A loop glutamate, set between a phenylalanine and a valine, stands out in this site on a bacterial HIT domain-containing protein. Nearby lies a hydrophobic patch of isoleucines and phenylalanines with charged edges. All structures and binding effects described here come from computation, not measurement.

Target sequence: MSTIFSKIIAGEIPSFKIYEDDFVFAFLDIFPQQKGHTLIIPKIEIDHFSDVPPEYLNAMLSAAQKISKALQKATHCARVCAKFEGFEVPHCHFHLIPAHSIEDSNFQSVPRADDAELADLQAKIIQELSSEFSNISK

Starting binder, a 71-residue minibinder: QEFNPLDGYAFYMEMAYDAFKAVKDGDKDALREVYDELLAARKEVENSDHPLAQSFVESFDYLMDKIKPYL

In silico complex, binder last:
């Protein structure tokens, strides 16, 4: 049996996907700490980030750079804060949180985001990513 | 019909974030509420024929096990 994040990668659980390559899958958190809160996960089912093979981890960080630039343009945040935590699902996930202050990246209980708002933001981020993807060699 | 994978995922993540906050705050009442909701959801889902039902049961069990020491 695989994690719920593996089911998201497989398309068995729907997601607001914004980026995918051979190594990583990225999608919007549906309980965003800030508008555009993104999860980047490796296409390998490993719990702790320190156990993730370098090939996957490097791909996650490379995707994080592109996505962060797109997030800044799409959300007008002051910066994108990034962190691993990982208690929620035993599948490594990298948080990108568009923030305007230090408090904006702290984890709090938040309501589920509206699906239409997530879809609109997904589309904006994908549009911004098409520019970043074209400018960055594979 | 009643089992929707996106809603199941949303429920799980809501419970995980609420549990994580309750543990950080030392709020045992809130944590007990999360545990009881997970247990109820587990009982409902374990009887489902949906292909993802067992994946959610395993996920609920994982989260309940994670938070049980803090109850």
């Amino acid at each position: 049996m695989s994690t719920i994040f593996s089911k998201i990668i497989a398309g068995e659980i729907p997601s607001f996907k914004i980026y995918e390559d051979d190594f990583v899958f990225a999608f919007l958190d549906i309980f965003p700490q800030q508008k555009g809160h993104t999860l980047i996960i490796p296409k390998i089912e490993i719990d702790h980030f320190s156990d993730v093979p370098p090939e996957y981890l490097n791909a996650m960080l490379s995707a994080a750079q592109k996505i962060s630039k797109a997030l800044q343009k799409a959300t007008h945040c002051a910066r994108v804060c990034a962190k691993f935590e990982g208690f929620e699902v035993p599948h490594c996930h990298f948080h990108l949180i568009p923030a305007h202050s230090i408090e904006d990246s702290n984890f709090q209980s938040v309501p589920r985001a509206d699906d239409a708002e997530l879809a609109d933001l997904q589309a904006k981020i994908i549009q911004e990513l098409s520019s970043e993807f074209s400018n960055i060699s594979k | 019909q009643e089992f929707n994978p996106l809603d199941g995922y949303a429920f799980y993540m809501e419970m995980a974030y609420d549990a994580f906050k309750a543990v950080k705050d030392g709020d045992k009442d809130a944590l007990r509420e999360v545990y009881d909701e997970l247990l109820a959801a587990r009982k409902e889902v374990e009887n489902s024929d949906h292909p993802l039902a067992q994946s959610f049961v395993e996920s609920f069990d994982y989260l309940m096990d994670k938070i049980k020491p803090y109850l």

The binder meets the target mainly through helices 1 and 3. Each mutant is built on and compared with the best design so far, called the reference. Target residues are identified as such; all others are the binder's.

## M13F, S59E and Y62A

M13 in helix 1 lies against target F31 and E88. In helix 3, S59 grazes target I4 and Y62 covers target P90. The mutant ranks lower. F13 keeps the methionine's partners and E59 reaches target I4, but A62 has no lasting contact. Uncovering the proline may be the cost, though no mutation is isolated.

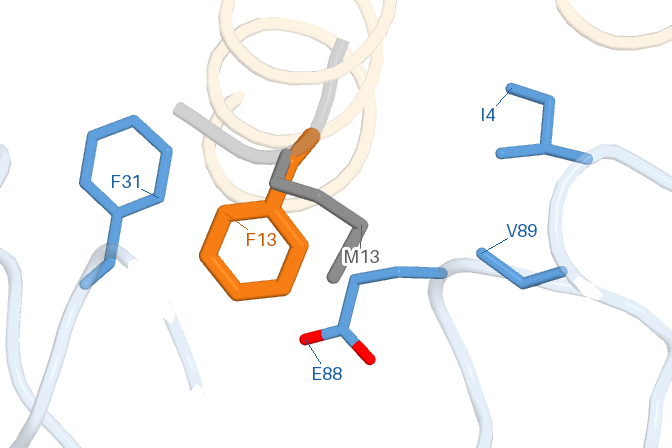
M13F beside target I4, F31, E88 and V89, with the old side chain gray, the new one orange and target residues blue. Each close-up shows one of several predicted models, with close polar atoms joined by dashes; the text follows the consensus of the predictions, so the two can differ.

## D7Y, L52Y and E58A

D7 forms a salt bridge with target R112, the loop residue L52 touches target K7 and E12, and E58 meets target M1. Together the mutations are predicted to be very harmful. No reliable binding mode emerges, so lost charge pairing and crowding at the loop are only possibilities.

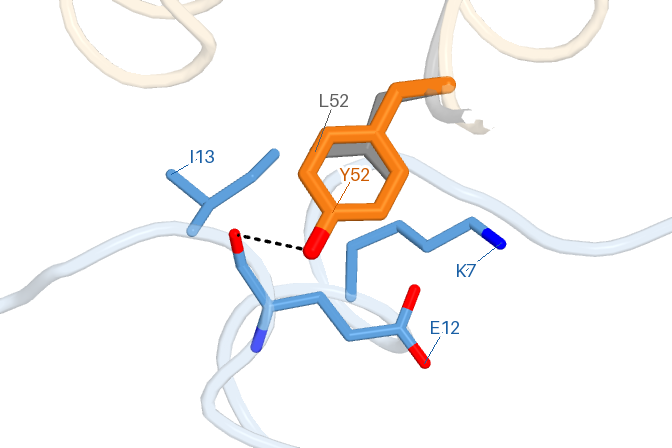
L52Y with target K7, E12 and I13.

## Y9E, K21Y and L52M

Y9 nestles among target I4, F5, I8, I13 and I30, while K21 touches target Q108 and L52 target K7 and E12. This is a far poorer predicted binder, and its placement is uncertain. Y9E is the likeliest cause, since it would bury a charge in the hydrophobic patch.

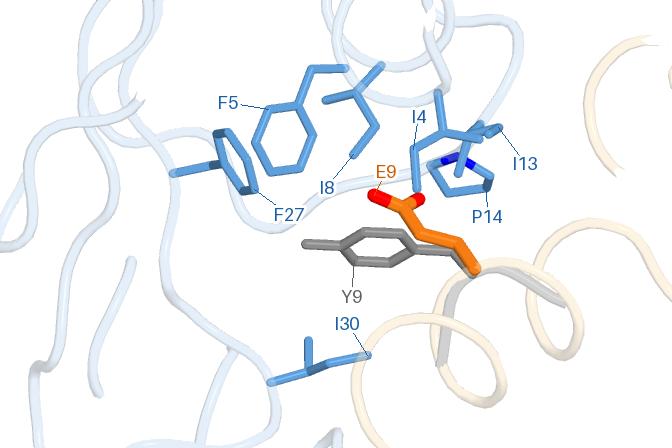
Y9E on the reference's pose, among target I4, F5, I8, I13 and I30.

## D7Y, M13N and E58Y

These mutations replace the partners of target R112 (D7), F31 and E88 (M13), and M1 (E58). The mutant ranks much lower and cannot be docked convincingly. A short, polar asparagine may cover target F31 poorly, but D7Y, shared with an earlier setback, is also suspect.

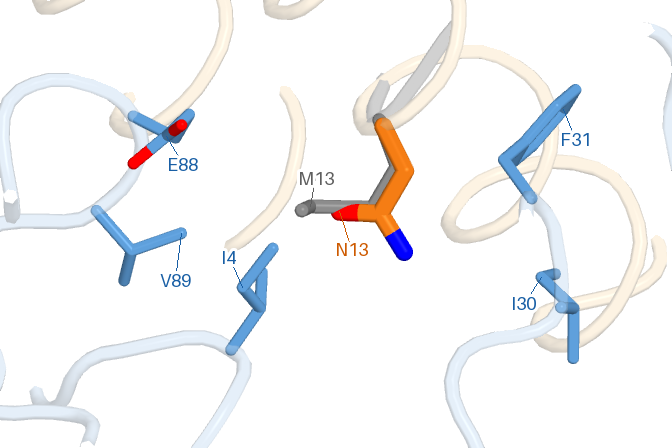
M13N on the reference's pose, near target F31, E88 and V89.

## S59Q

S59 only brushes target I4. The mutant is predicted to bind more tightly and becomes the reference. Q59 rests against that isoleucine and hydrogen-bonds to its backbone, suggesting that a longer, neutral polar side chain spans a gap serine leaves open.

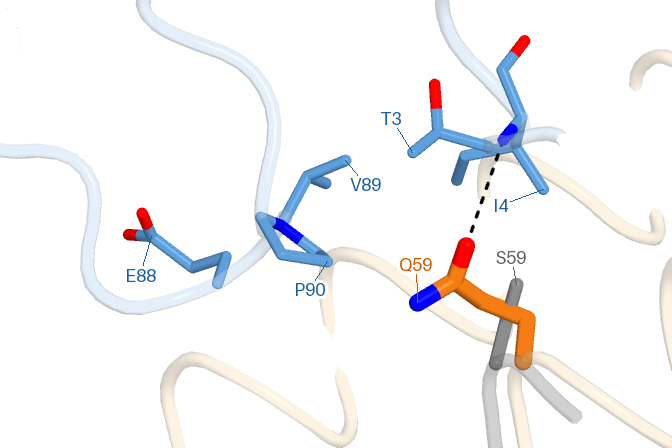
S59Q with target T3, I4 and P90.

## L6F

L6, early in helix 1, sits against target P14. The mutation is predicted to be strongly deleterious. The model finds no dependable arrangement for the complex, leaving no contacts to explain the result.

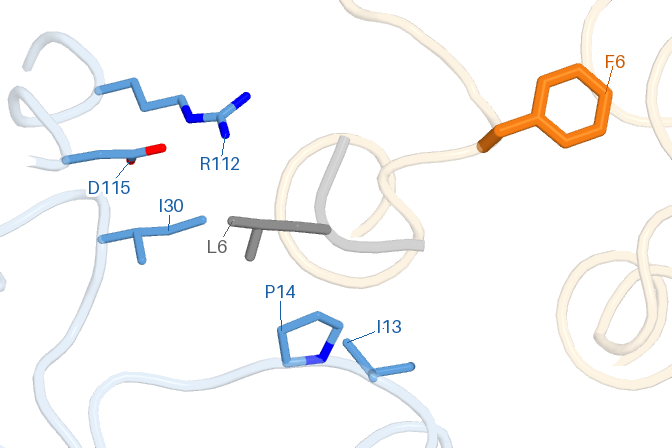
L6F on the reference's pose, near target I13, P14 and I30.

## S55D

S55 in helix 3 makes glancing contact with target K7. The change is predicted to be neutral and is not kept. D55 does form a salt bridge with the lysine, but an exposed ion pair may barely repay the water it displaces.

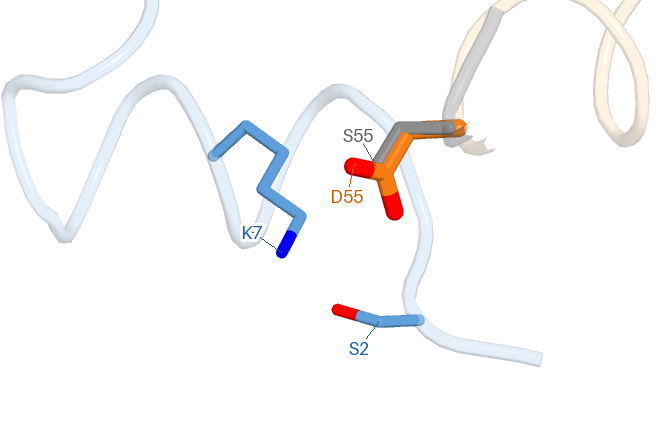
S55D with target S2 and K7.

## L6F, L52I and S55D

In the reference, L6 touches target P14, L52 target K7 and E12, and S55, lightly, target K7. The combination is predicted to be harmless but no improvement, so the reference stays. F6 adds target I30, I52 adds target I13, and D55 pairs with target K7. Losses, including the bridge from D7 to target R112, may offset these gains. Why F6 is tolerated here but not alone is unclear.

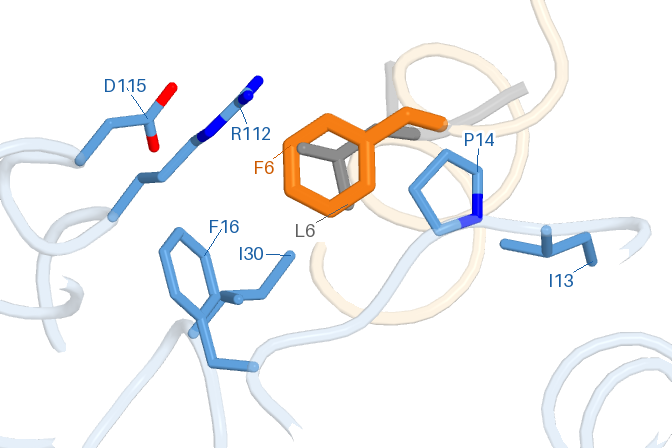
L6F with target P14, F16 and I30.

## K21R

K21, late in helix 1, has no persistent target contact in the current reference. With arginine, the design is predicted to bind more weakly. R21 merely skims target Q108 and S109, while Y17 shifts from those residues toward target D29, F31 and E88. That rearrangement may be the cost.

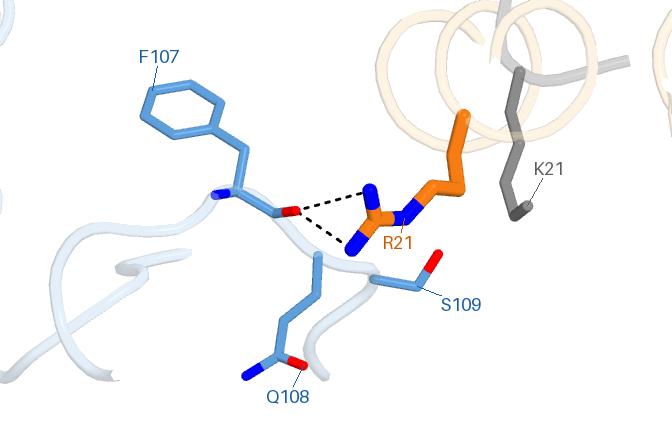
K21R with target F107, Q108 and S109.

## P5S, L6Q and M13Y

P5 touches target I13, L6 target P14, and M13 target F31, E88 and V89. The mutant ranks far lower. It does so despite new hydrogen bonds, from S5 to the backbone of target E12 and from Y13 to target D29. Q6 stays beside target P14, but Y13 loses target V89. Polar groups may be poor substitutes along this largely nonpolar surface.

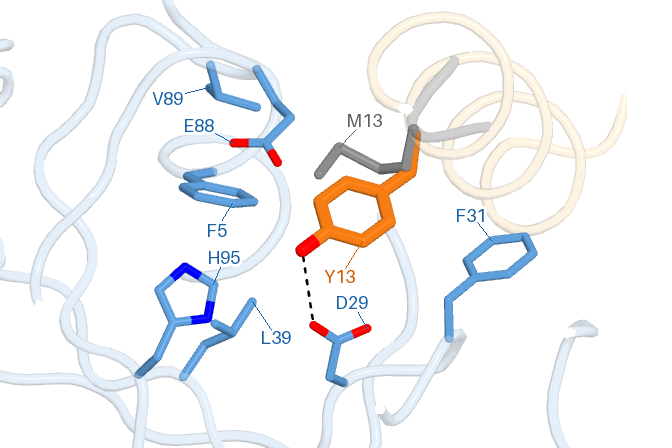
M13Y with target D29, F31, E88 and V89.

## Y62Q

The ring of Y62 lies on target P90. Replacing it is predicted to be harmful. Q62 turns to target M1, and Q59 loses its hydrogen bond to target I4. As with the earlier alanine, the proline loses its partner, which suggests that it favors an aromatic face.

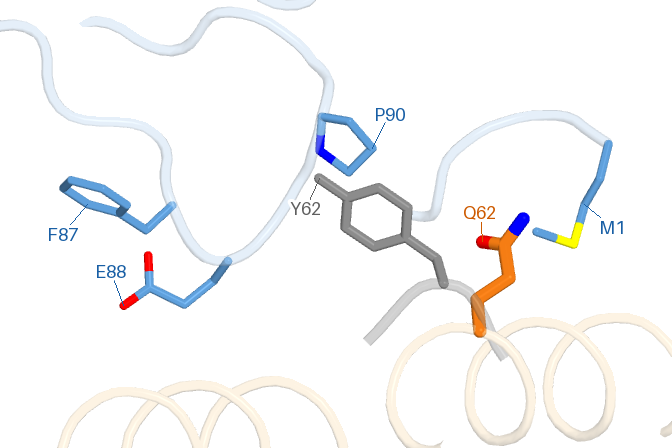
Y62Q with target M1 and P90.

## M13E, A16L and E58S

M13 contacts target F31, E88 and V89, A16 sits close to target E88, and E58 starts out beside target M1. The result is a much poorer predicted binder, with no trustworthy bound structure. E13 could repel target E88 and L16 could crowd it, but these effects cannot be separated.

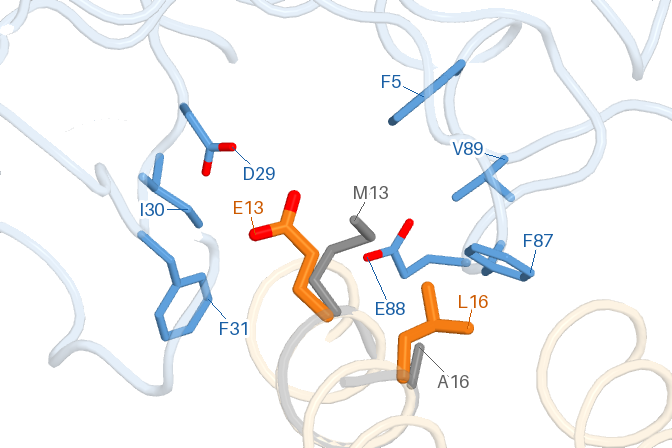
M13E and A16L on the reference's pose, near target F31, F87, E88 and V89.

## S55W

S55 sits at the fringe of target K7. The tryptophan mutant ranks lower. W55 spreads over target T3, I4, K7 and I13 and hydrogen-bonds to the backbone of target S2, but Q59 loses its hold on target I4. The large ring appears to displace a useful neighbor.

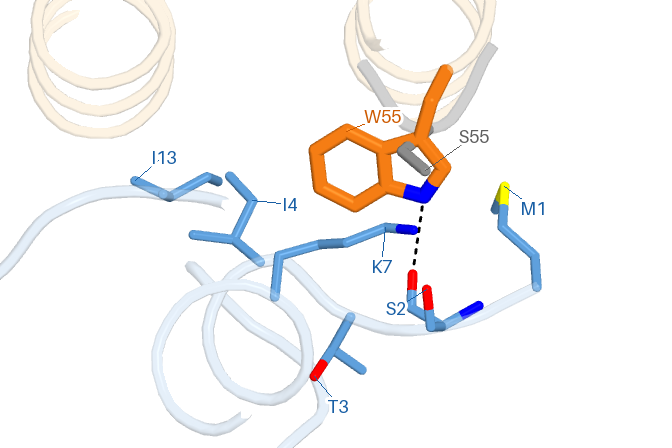
S55W with target S2, T3, I4, K7 and I13.

## L6F, A19Y and S55D

L6 meets target P14, A19 in helix 1 has no regular target contact, and S55 grazes target K7. This set is predicted to be beneficial and becomes the reference. F6 reaches target P14, F16 and I30, D55 bridges to target K7, and Y17 gains a hydrogen bond to target E88. Y19 stays off the interface, so any contribution is presumably indirect. No single mutation can take the credit.

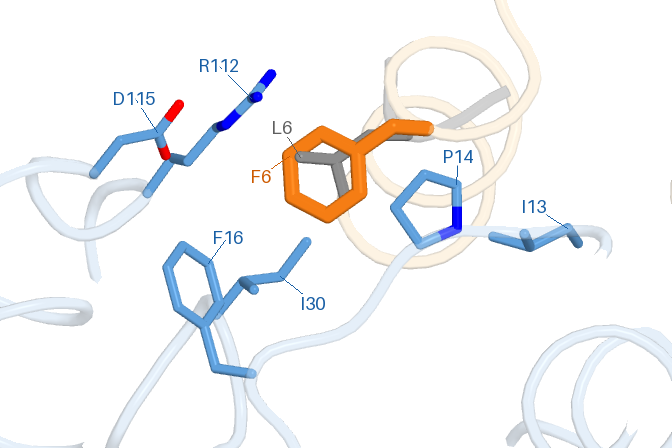
L6F with target P14, F16 and I30.

## D55Y

D55 holds the salt bridge to target K7. The mutant ranks about level, and aspartate stays. Y55 trades the bridge for broader contact and hydrogen bonds to the backbone of target S2, T3 and I4. Meanwhile Y12 and M13 lose interactions with target E88, perhaps canceling the gain.

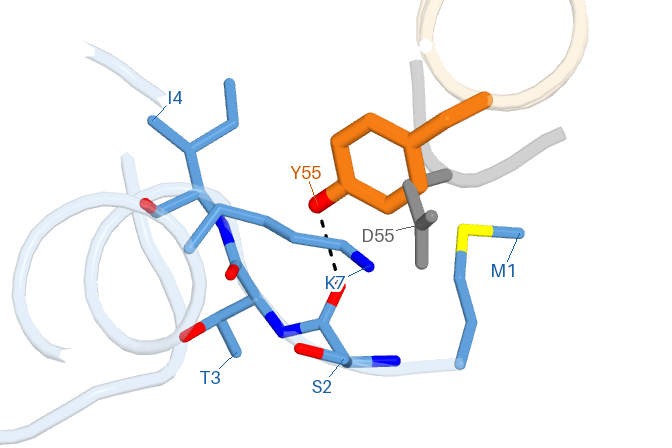
D55Y with target M1, S2, T3, I4 and K7.

## F20N, L52I and E58A

F20 in helix 1 lies against target F87, E88 and F107, L52 against target K7 and E12, and E58 against target M1. The mutant is a better predicted binder, and all three mutations are kept. N20 hydrogen-bonds to target E88 and still touches F107, I52 adds target I13, and A58 retains target M1. K66 gains a hydrogen bond to the backbone of target F87, while D7 loses its salt bridge and Y17 its bond to target E88. An amide plausibly suits the glutamate better than a phenyl ring, though F20N is not tested alone.

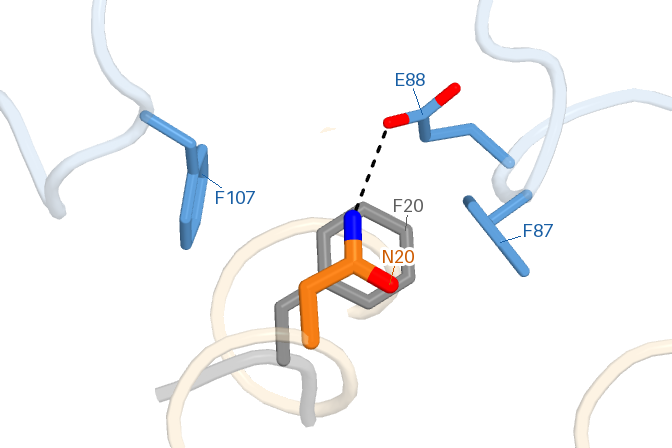
F20N with target F87, E88 and F107.

## What the target wants

This last mutant is the overall best. It carries L6F, A19Y, F20N, L52I, S55D, E58A and Q59 in place of serine, and ranks far above the start, with a confidently modelled interface.

Final binder: QEFNPFDGYAFYMEMAYDYNKAVKDGDKDALREVYDELLAARKEVENSDHPIAQDFVAQFDYLMDKIKPYL

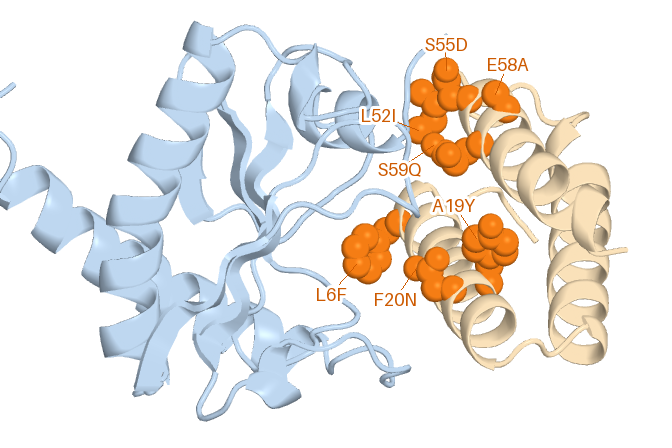
The final complex, with the target pale blue, the binder pale orange and side chains that differ from the start as orange spheres.

The predictions favor hydrophobic cover over target I4, I8, I13, P14 and I30, centered on Y9 and supported by P5, F6, I52 and F56. F6 is tolerated only alongside other changes. Around target F31 and E88, they favor flexible M13, small A16 and neutral hydrogen-bond donors: Y12 for the glutamate's backbone, N20 for the glutamate, and Y17 for nearby target D29.

On helix 3, they favor aromatic Y62 over target P90 and glutamine at 59 against target I4. Q59 is the only mutation predicted to help alone, although its hydrogen bond is absent from the final model. Position 55 accepts serine, aspartate or tyrosine, and the salt bridges at the rim seem optional.

The predictions argue against tryptophan at 55, arginine at 21 and removing the ring at 62. Less certainly, since these came in combinations, they disfavor acid at 9 or 13, tyrosine at 7 and polar replacements at 5, 6 and 13.